Designing a nanobody against a Bacillales 3'-5' exonuclease

An arginine stands out from a helix on this target, a 3'-5' exonuclease from Bacillales, possibly represented here by a single domain. Beside it lie a strand that mixes lysines with isoleucines and a loop carrying a leucine and acidic residues. The binder was a 112-residue nanobody, edited by a script that built each candidate on the best design so far. No affinity was measured: every structure and outcome here is a prediction.

Target sequence: MELYNGKVVCPRCDGNGLIGKHKVEDLKIIIYICDECDASWLDEDVSLDRFQDLTTFLETRGIKYKDAQIVDLGYGWFKT

Starting nanobody: EVQLVESGGGLVQAGGSLRLSCVASGITRHMRWFAWYRQPPGNERDWVATIDRDDAEEADSVKGRFTVSRDNAKNTLYLQMNSLEPEDTATYYCWDIFNNIWGQGTLVTVSS

In silico complex, binder last:
Amino acid sequence: MELYNGKVVCPRCDGNGLIGKHKVEDLKIIIYICDECDASWLDEDVSLDRFQDLTTFLETRGIKYKDAQIVDLGYGWFKT
Amino acid sequence: EVQLVESGGGLVQAGGSLRLSCVASGITRHMRWFAWYRQPPGNERDWVATIDRDDAEEADSVKGRFTVSRDNAKNTLYLQMNSLEPEDTATYYCWDIFNNIWGQGTLVTVSS
Repeated sequence: MELYNGKVVCPRCDGNGLIGKHKVEDLKIIIYICDECDASWLDEDVSLDRFQDLTTFLETRGIKYKDAQIVDLGYGWFKT
Repeated sequence: EVQLVESGGGLVQAGGSLRLSCVASGITRHMRWFAWYRQPPGNERDWVATIDRDDAEEADSVKGRFTVSRDNAKNTLYLQMNSLEPEDTATYYCWDIFNNIWGQGTLVTVSS
């Protein structure tokens, strides 16, 4: 896992994006989303082979992406 | 293949209690997000409670009366419902949000 100033670097974006912790209020769950490419992880293990497409994840659970209530909880979620 | 089976529903008088169970089969240990939803007669499903590992959140309408919990050794999710009211009448569903799998539901009827 690569860090930039204590923030997790997105493995898909090759250093262009940072991964933020988010609450999906519609589902009451925590997910981790890249701020550049929207690749999403369902836990803190943000390896390249584990991301999900955010729109597909939400829509298969009955939530249109445009209607989703996603709250940004920041980039300081990783604990060493 | 994951399957969820709810049980524990039934008829209860107002002020009474029930404990619902949701037994998961085919699921590995350390399942992530589980939720209870309910569908009152003639209405859409409403969120009741969610549990993420050890963190639980209940809807404001049931907070203090309903408690969600889990027993990972038995792959079972529980909903303890106390101080039941007629408006709690609904079919209660459990949902494995991580795997996107719903149970078949268990009916709870609260008589006045």

Residues are numbered sequentially along each chain, without an antibody numbering scheme. At the start, the nanobody's CDR3 loop gathered around that arginine, the target's Arg61, with Trp95 and Asn100 resting against it and Ile97 and Phe98 making backbone hydrogen bonds with it. Trp33 in CDR1 covered the target's Ile29, Ile31, Leu42 and Phe57, while framework Trp47 and CDR2's Thr50 leaned on target Lys28. Also in CDR2, Arg53 paired with the target's Glu44, and Glu57 with its Lys23 and Lys28.

Candidate 1. For the Arg53→Lys/Glu57→Asp/Asn100→Leu variant, predicted affinity fell relative to the starting design, which was kept. Lys53 lost the salt bridge to target Glu44, and the shorter Asp57 reached target Lys23 but no longer Lys28. Leu100 lay against the target's Thr60 and Arg61, but its hydrocarbon side chain could not replace asparagine's hydrogen bond to the Thr60 backbone. The nanobody's Ile97 also slipped off target Ile29. Any of these losses could have contributed.

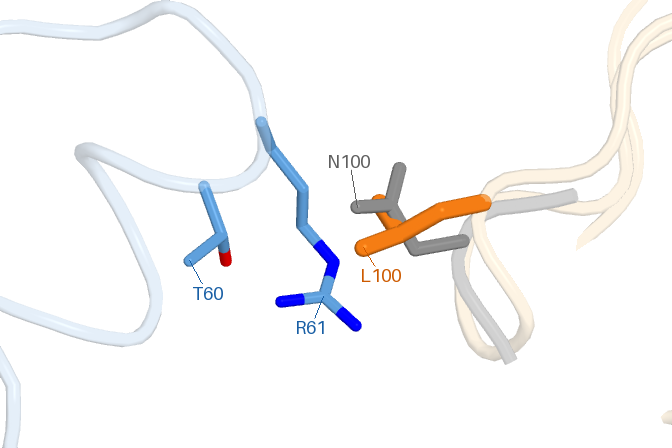
Asn100→Leu beside Thr60 and Arg61, with the old side chain in gray, the new one in orange and target residues in blue. Here and below, any dashes link polar atoms that lie close in one sampled model; the discussion ignores those that don't recur across predictions.

Candidate 2. Our model estimated that Arg29→Ile boosted binding greatly, and this became the best design so far. Neither side chain at this CDR1 position held a steady contact with the target. Nearby, however, the nanobody's Trp33 traded target Ile31 for Ile30 and gained a hydrogen bond to the backbone of target Leu42. The benefit may therefore have been indirect, through the way the loop presented its tryptophan.

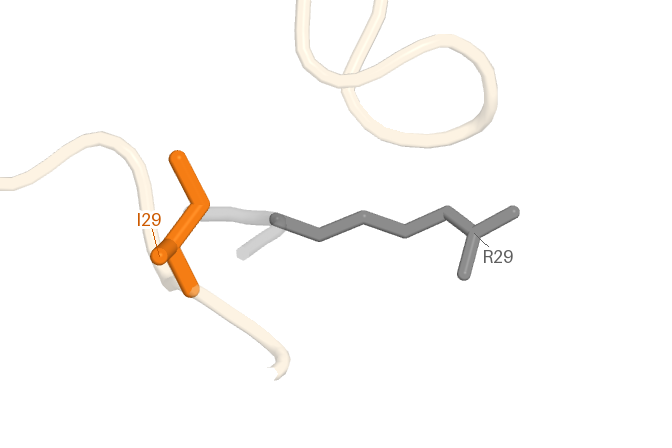
Arg29→Ile, with no target residue near enough to be drawn.

Candidate 3. When Thr50→Ala/Ile97→Phe/Phe98→Val was applied, predicted contact with the target weakened sharply, and the edits were dropped. Thr50 had rested on target Lys28, while Ile97 and Phe98 had covered the target's Ile29 and Leu42 and bonded to Arg61. The model could not place the variant reliably, so its new contacts and the share of each edit are unknown.

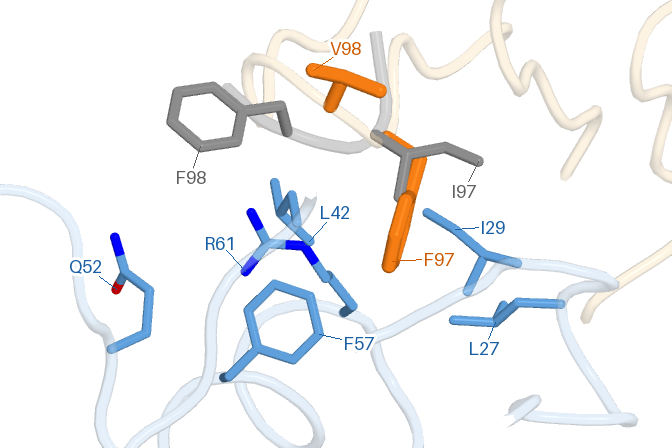
Ile97→Phe and Phe98→Val among the target's Leu27, Ile29, Leu42, Phe57 and Arg61.

Candidate 4. For the Trp95→Arg variant, computed affinity fell, and the tryptophan stayed. Its broad ring system had lain against the target's Leu27 and Arg61, whereas the arginine only grazed them. A flat aromatic surface probably suits both the leucine and the long side chain of Arg61 better than a flexible, charged replacement does.

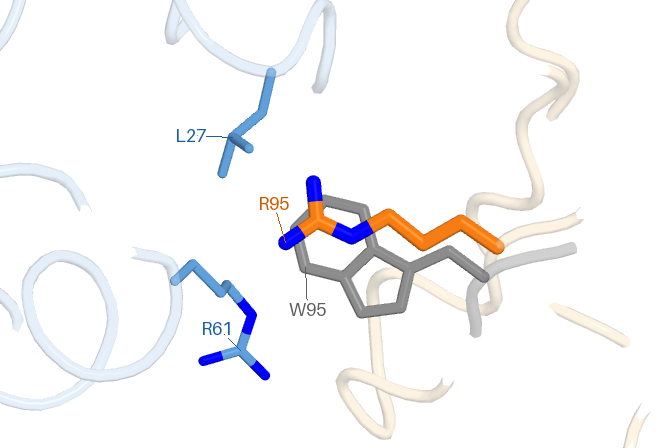
Trp95→Arg next to the target's Leu27 and Arg61.

Candidate 5. Our model estimated that Arg32→Asn/Arg53→Tyr/Phe98→Leu diminished binding, so it was set aside. In the best design so far, Arg32 of CDR1 formed a salt bridge with target Asp43, and Arg53 with target Glu44. Their neutral replacements found no lasting partner. Leu98 preserved phenylalanine's contacts with the target's Leu42 and Arg61. Lost charge pairing with the acidic loop is a plausible cause, though no edit was isolated.

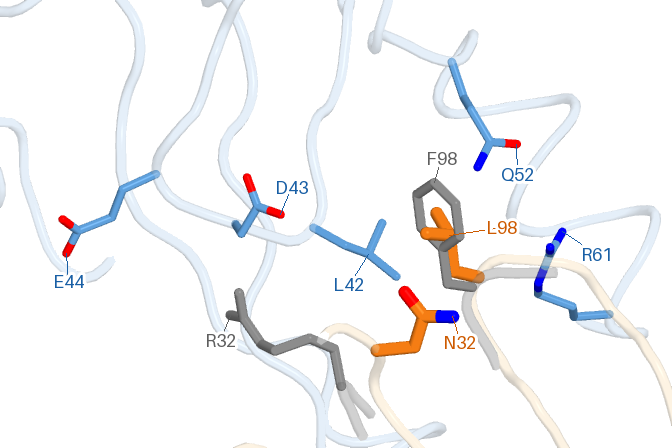
Phe98→Leu and Arg32→Asn near the target's Leu42, Asp43, Glu44 and Arg61.

Candidate 6. When Phe98→Asn was applied, contact with the target was predicted to strengthen, giving a new best design so far. Asparagine sat against target Leu42 and kept the backbone hydrogen bond with target Arg61, just as phenylalanine had, while the nanobody's Arg32 lost its salt bridge to target Asp43. These contacts do not explain the gain, but they suggest that position 98 had no need of an aromatic ring.

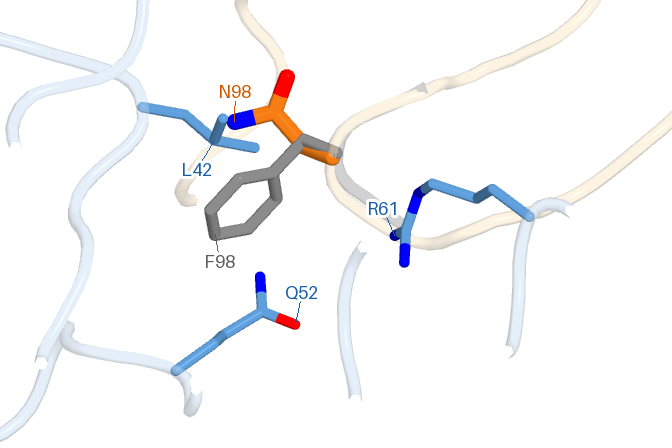
Phe98→Asn with the target's Leu42, Gln52 and Arg61.

Candidate 7. For the Arg53→Lys variant, predicted affinity stayed about level, and arginine was retained. Lysine kept the positive charge but lost the salt bridge to target Glu44. That pairing apparently added little, perhaps because salt bridges exposed to water are often weak.

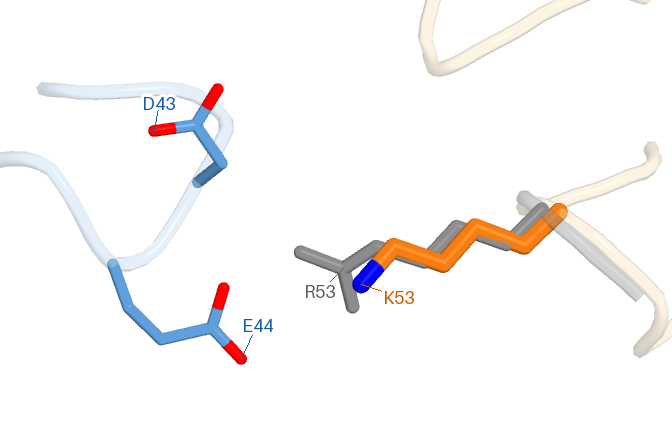
Arg53→Lys beside the target's Asp43 and Glu44.

Candidate 8. Our model estimated that Arg32→Tyr/Arg53→Asn/Trp95→Asp diminished binding severely, and it was discarded. By now Arg32 hydrogen-bonded to the backbone of target Leu42, leaned on Asp43 and shared Glu44 with Arg53. None of the replacements held on to the target, so the nanobody gave up these contacts along with Trp95's cover of target Leu27 and Arg61. The result fits candidate 4, although the tryptophan cannot take all the blame.

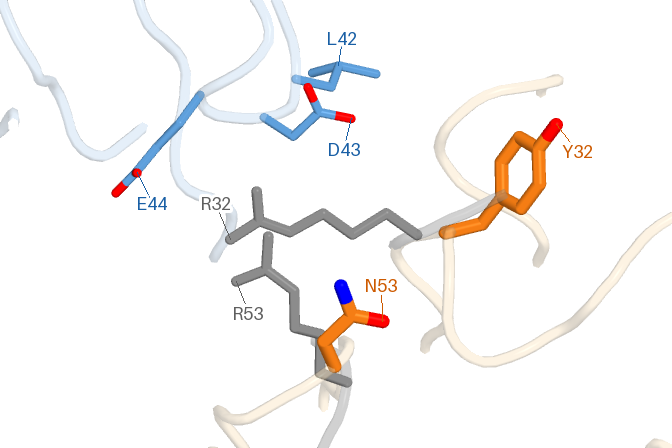
Arg32→Tyr and Arg53→Asn facing the target's Leu42, Asp43 and Glu44.

Candidate 9. When Glu57→Gln/Trp95→Asp/Asn100→Gln was applied, modelled contact with the target weakened greatly, and the edits were not kept. Gln57 exchanged a salt bridge with target Lys23 for hydrogen bonds to that lysine and the Lys28 backbone. Asp95 formed a salt bridge with target Arg61 but left Leu27 uncovered. Gln100 abandoned the backbone of target Thr60 to bond with Gln52 and rest on Phe57 and Thr60. The nanobody's Ile97 now lay against target Phe57 and Arg61, yet both it and Asn98 lost their backbone hydrogen bonds with Arg61. The new contacts seem to have been a poor substitute for the original CDR3 fit.

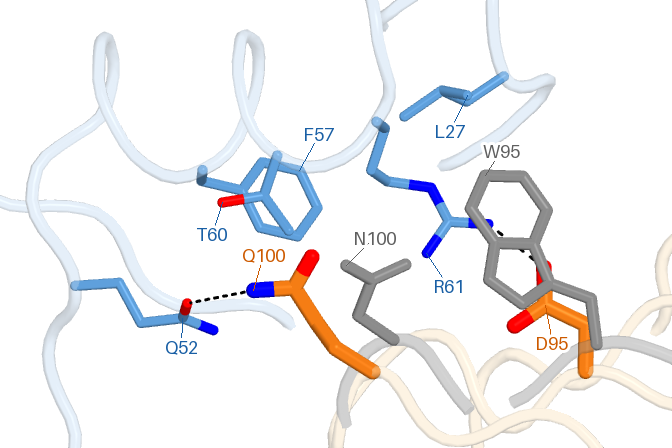
Asn100→Gln and Trp95→Asp among the target's Leu27, Gln52, Phe57, Thr60 and Arg61.

Candidate 10. For the Thr50→Gly/Arg53→Asn/Ile97→Arg variant, predicted affinity fell steeply, and the best design so far stood. No trustworthy complex emerged. Thr50 had hydrogen-bonded to the backbone of target Leu27 and touched Lys28, Arg53 had paired with target Glu44, and Ile97 had rested on target Ile29. Glycine has no side chain to offer, and arginine may be unwelcome between a hydrophobic patch and Arg61, but the effects cannot be separated.

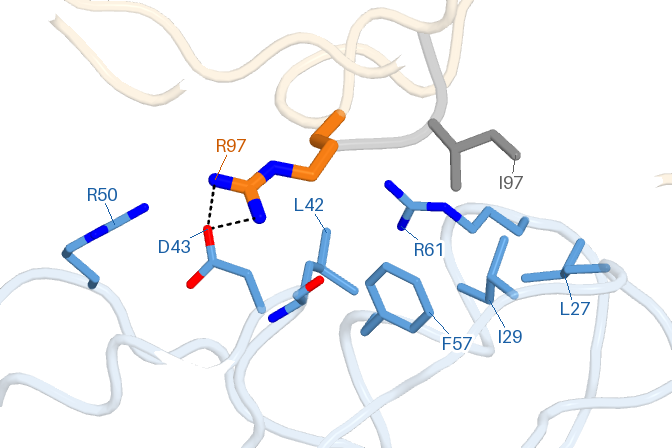
Ile97→Arg amid the target's Leu27, Ile29, Leu42, Phe57 and Arg61.

Candidate 11. Our model estimated that Arg53→Pro/Glu57→Ile/Ile97→Phe diminished binding drastically, so it too was dropped. The edits removed the charges that had paired with the target's Glu44 and Lys23, and enlarged the side chain facing target Ile29. Again the docking was uncertain. This had now happened with every replacement of Ile97, hinting at a snug site, although other edits always came along.

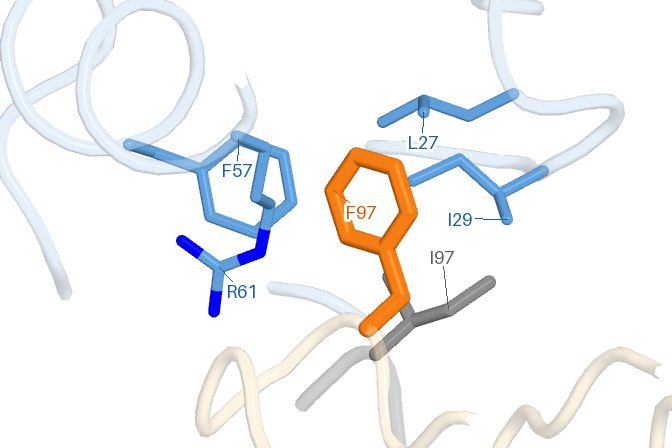
Ile97→Phe, with the variant overlaid on the earlier design's pose, near the target's Leu27, Ile29, Phe57 and Arg61.

Candidate 12. When Trp33→Gln was applied, predicted contact with the target weakened greatly, and Trp33 remained. Glutamine kept the hydrogen bond to the backbone of target Leu42, still touched Ile30 and even bonded to its backbone, but it lost Ile29. Elsewhere, the nanobody's Thr50 went from resting on target Lys28 to bonding with its backbone, Arg53 leaned on target Glu44, and Arg32 came close to the like-charged target Arg50. Extra hydrogen bonding apparently could not replace a large ring on this hydrophobic strand.

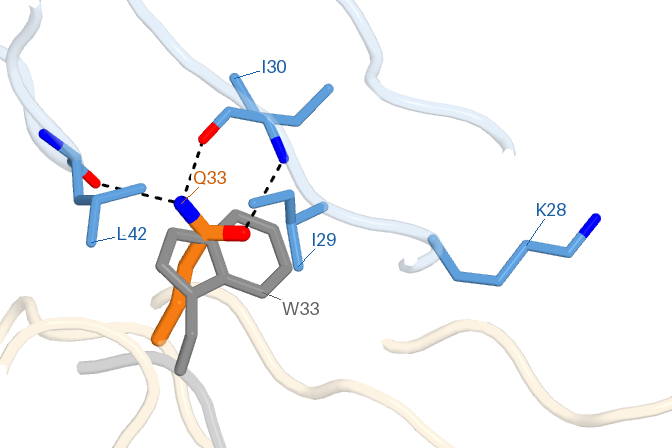
Trp33→Gln against the target's Lys28, Ile29, Ile30 and Leu42.

Candidate 13. For the Met31→Arg/Asp52→Gly/Asp54→Gly variant, computed affinity rose, making it the best design so far. None of the old side chains had engaged the target steadily, and neither did the CDR2 glycines. Arg31 in CDR1 just brushed the target's Asp43 and Glu44, while the nanobody's Glu57 regained its salt bridge to target Lys28. A more positive surface may have suited the acidic loop, or the glycines may have let CDR2 settle; the credit belongs to the set.

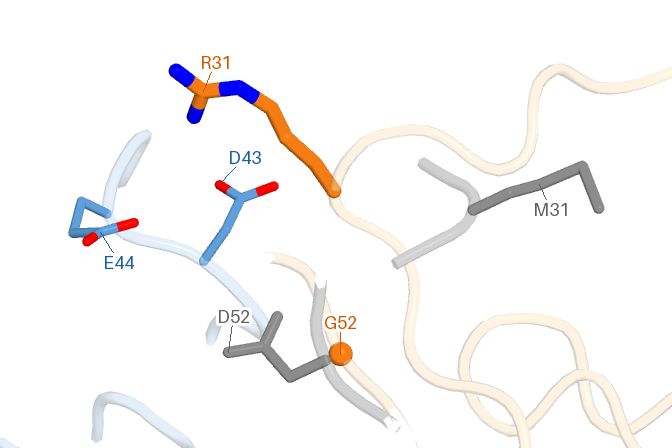
Met31→Arg and Asp52→Gly near the target's Asp43 and Glu44, with the old binder overlaid on the new pose.

Candidate 14. Our model estimated that Asp55→Ile diminished binding, and it was not adopted. This CDR2 aspartate had no steady target contact. Isoleucine made only glancing contact with target Ile30, and the nanobody's Arg53 came to rest on target Asp43. The contacts leave the decline unexplained, though a largely exposed hydrophobic side chain could be a liability.

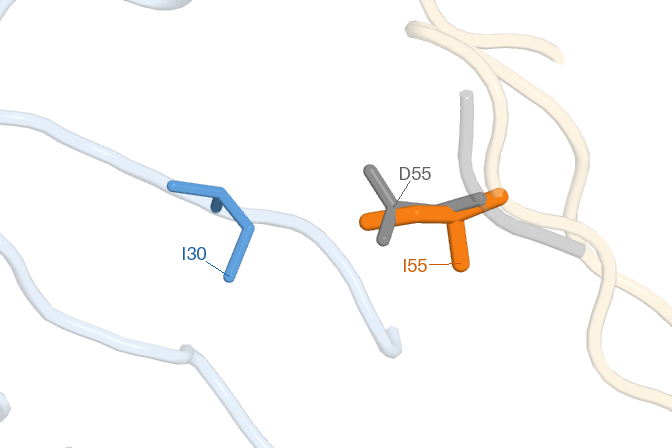
Asp55→Ile near the target's Ile30.

Candidate 15. When Arg53→Lys was applied to the updated design, predicted contact with the target persisted essentially unchanged, so arginine stayed. The salt bridge to target Glu44 dwindled to a faint touch, and the nanobody's Arg31 drew near the like-charged target Arg50. As in candidate 7, the salt bridge looked dispensable with the positive charge preserved.

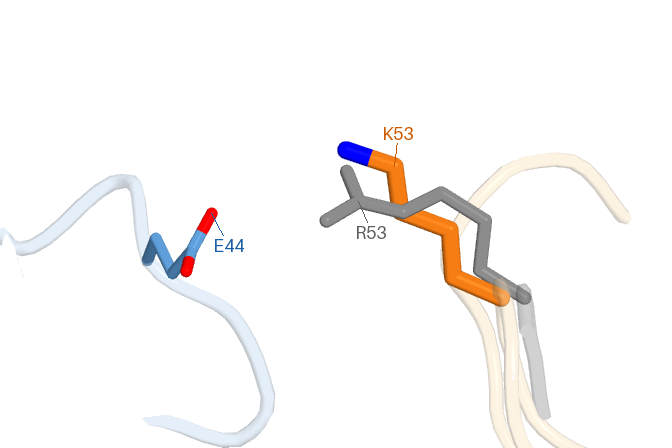
Arg53→Lys beside the target's Glu44.

Candidate 16. For the Arg31→Lys variant, modelled affinity stayed about level, and Arg31 was retained. Arginine had skimmed the target's Asp43 and Glu44, and lysine skimmed Leu42 and Asp43. At such a loose edge of the interface, the shape of the positive side chain probably mattered little.

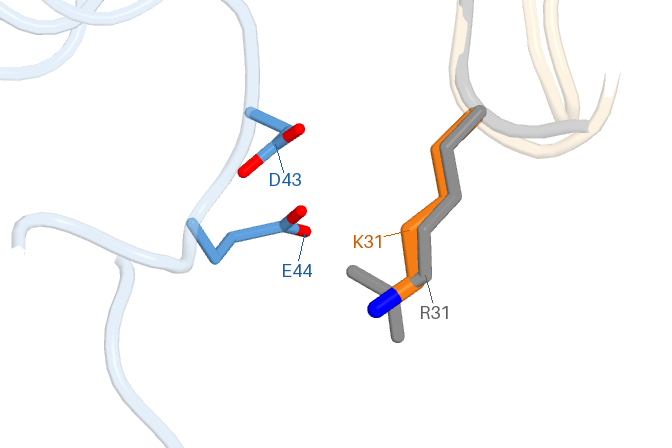
Arg31→Lys near the target's Asp43 and Glu44.

The best design overall was candidate 13, carrying Arg29→Ile/Met31→Arg/Asp52→Gly/Asp54→Gly/Phe98→Asn. It was predicted to bind far better than the starting nanobody, with a confidently modelled interface.

Final nanobody: EVQLVESGGGLVQAGGSLRLSCVASGITIHRRWFAWYRQPPGNERDWVATIGRGDAEEADSVKGRFTVSRDNAKNTLYLQMNSLEPEDTATYYCWDINNNIWGQGTLVTVSS

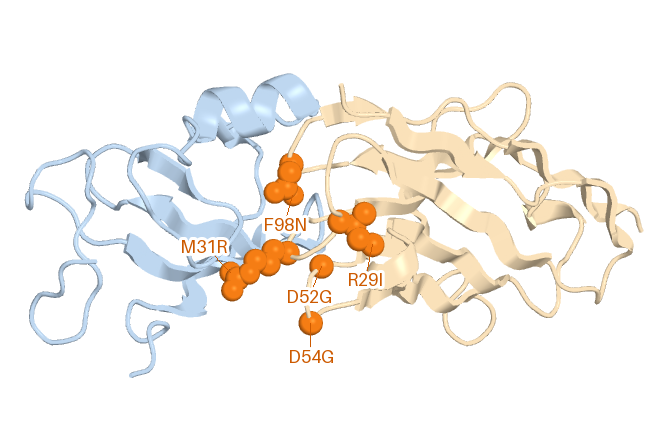
The whole final complex, with the target in pale blue, the nanobody in pale orange and side chains that differ from the start as orange spheres.

For this target, the predictions favor large aromatic side chains at the center: the nanobody's Trp33 over target Ile29 and Ile30, and its Trp95 against target Leu27 and Arg61. Polar or charged substitutes are best avoided at both. They also favor keeping CDR3's backbone hydrogen bonds with Arg61, with isoleucine at position 97 and asparagine rather than phenylalanine at 98.

Around that core, the preferred design keeps the nanobody's Asn100 bonded to the backbone of target Thr60, its Thr50 and Trp47 against target Lys28, and its Glu57 reaching target Lys23 and Lys28. The evidence is softer here, because Trp47 was never edited and the others, like Ile97, changed only in groups.

Facing the target's Asp43 and Glu44, the predictions lean toward positive charge, with arginine and lysine about equal at nanobody positions 31 and 53. Away from direct contact, they favor isoleucine at 29 and, alongside Arg31, glycines at 52 and 54, while arguing against isoleucine at 55.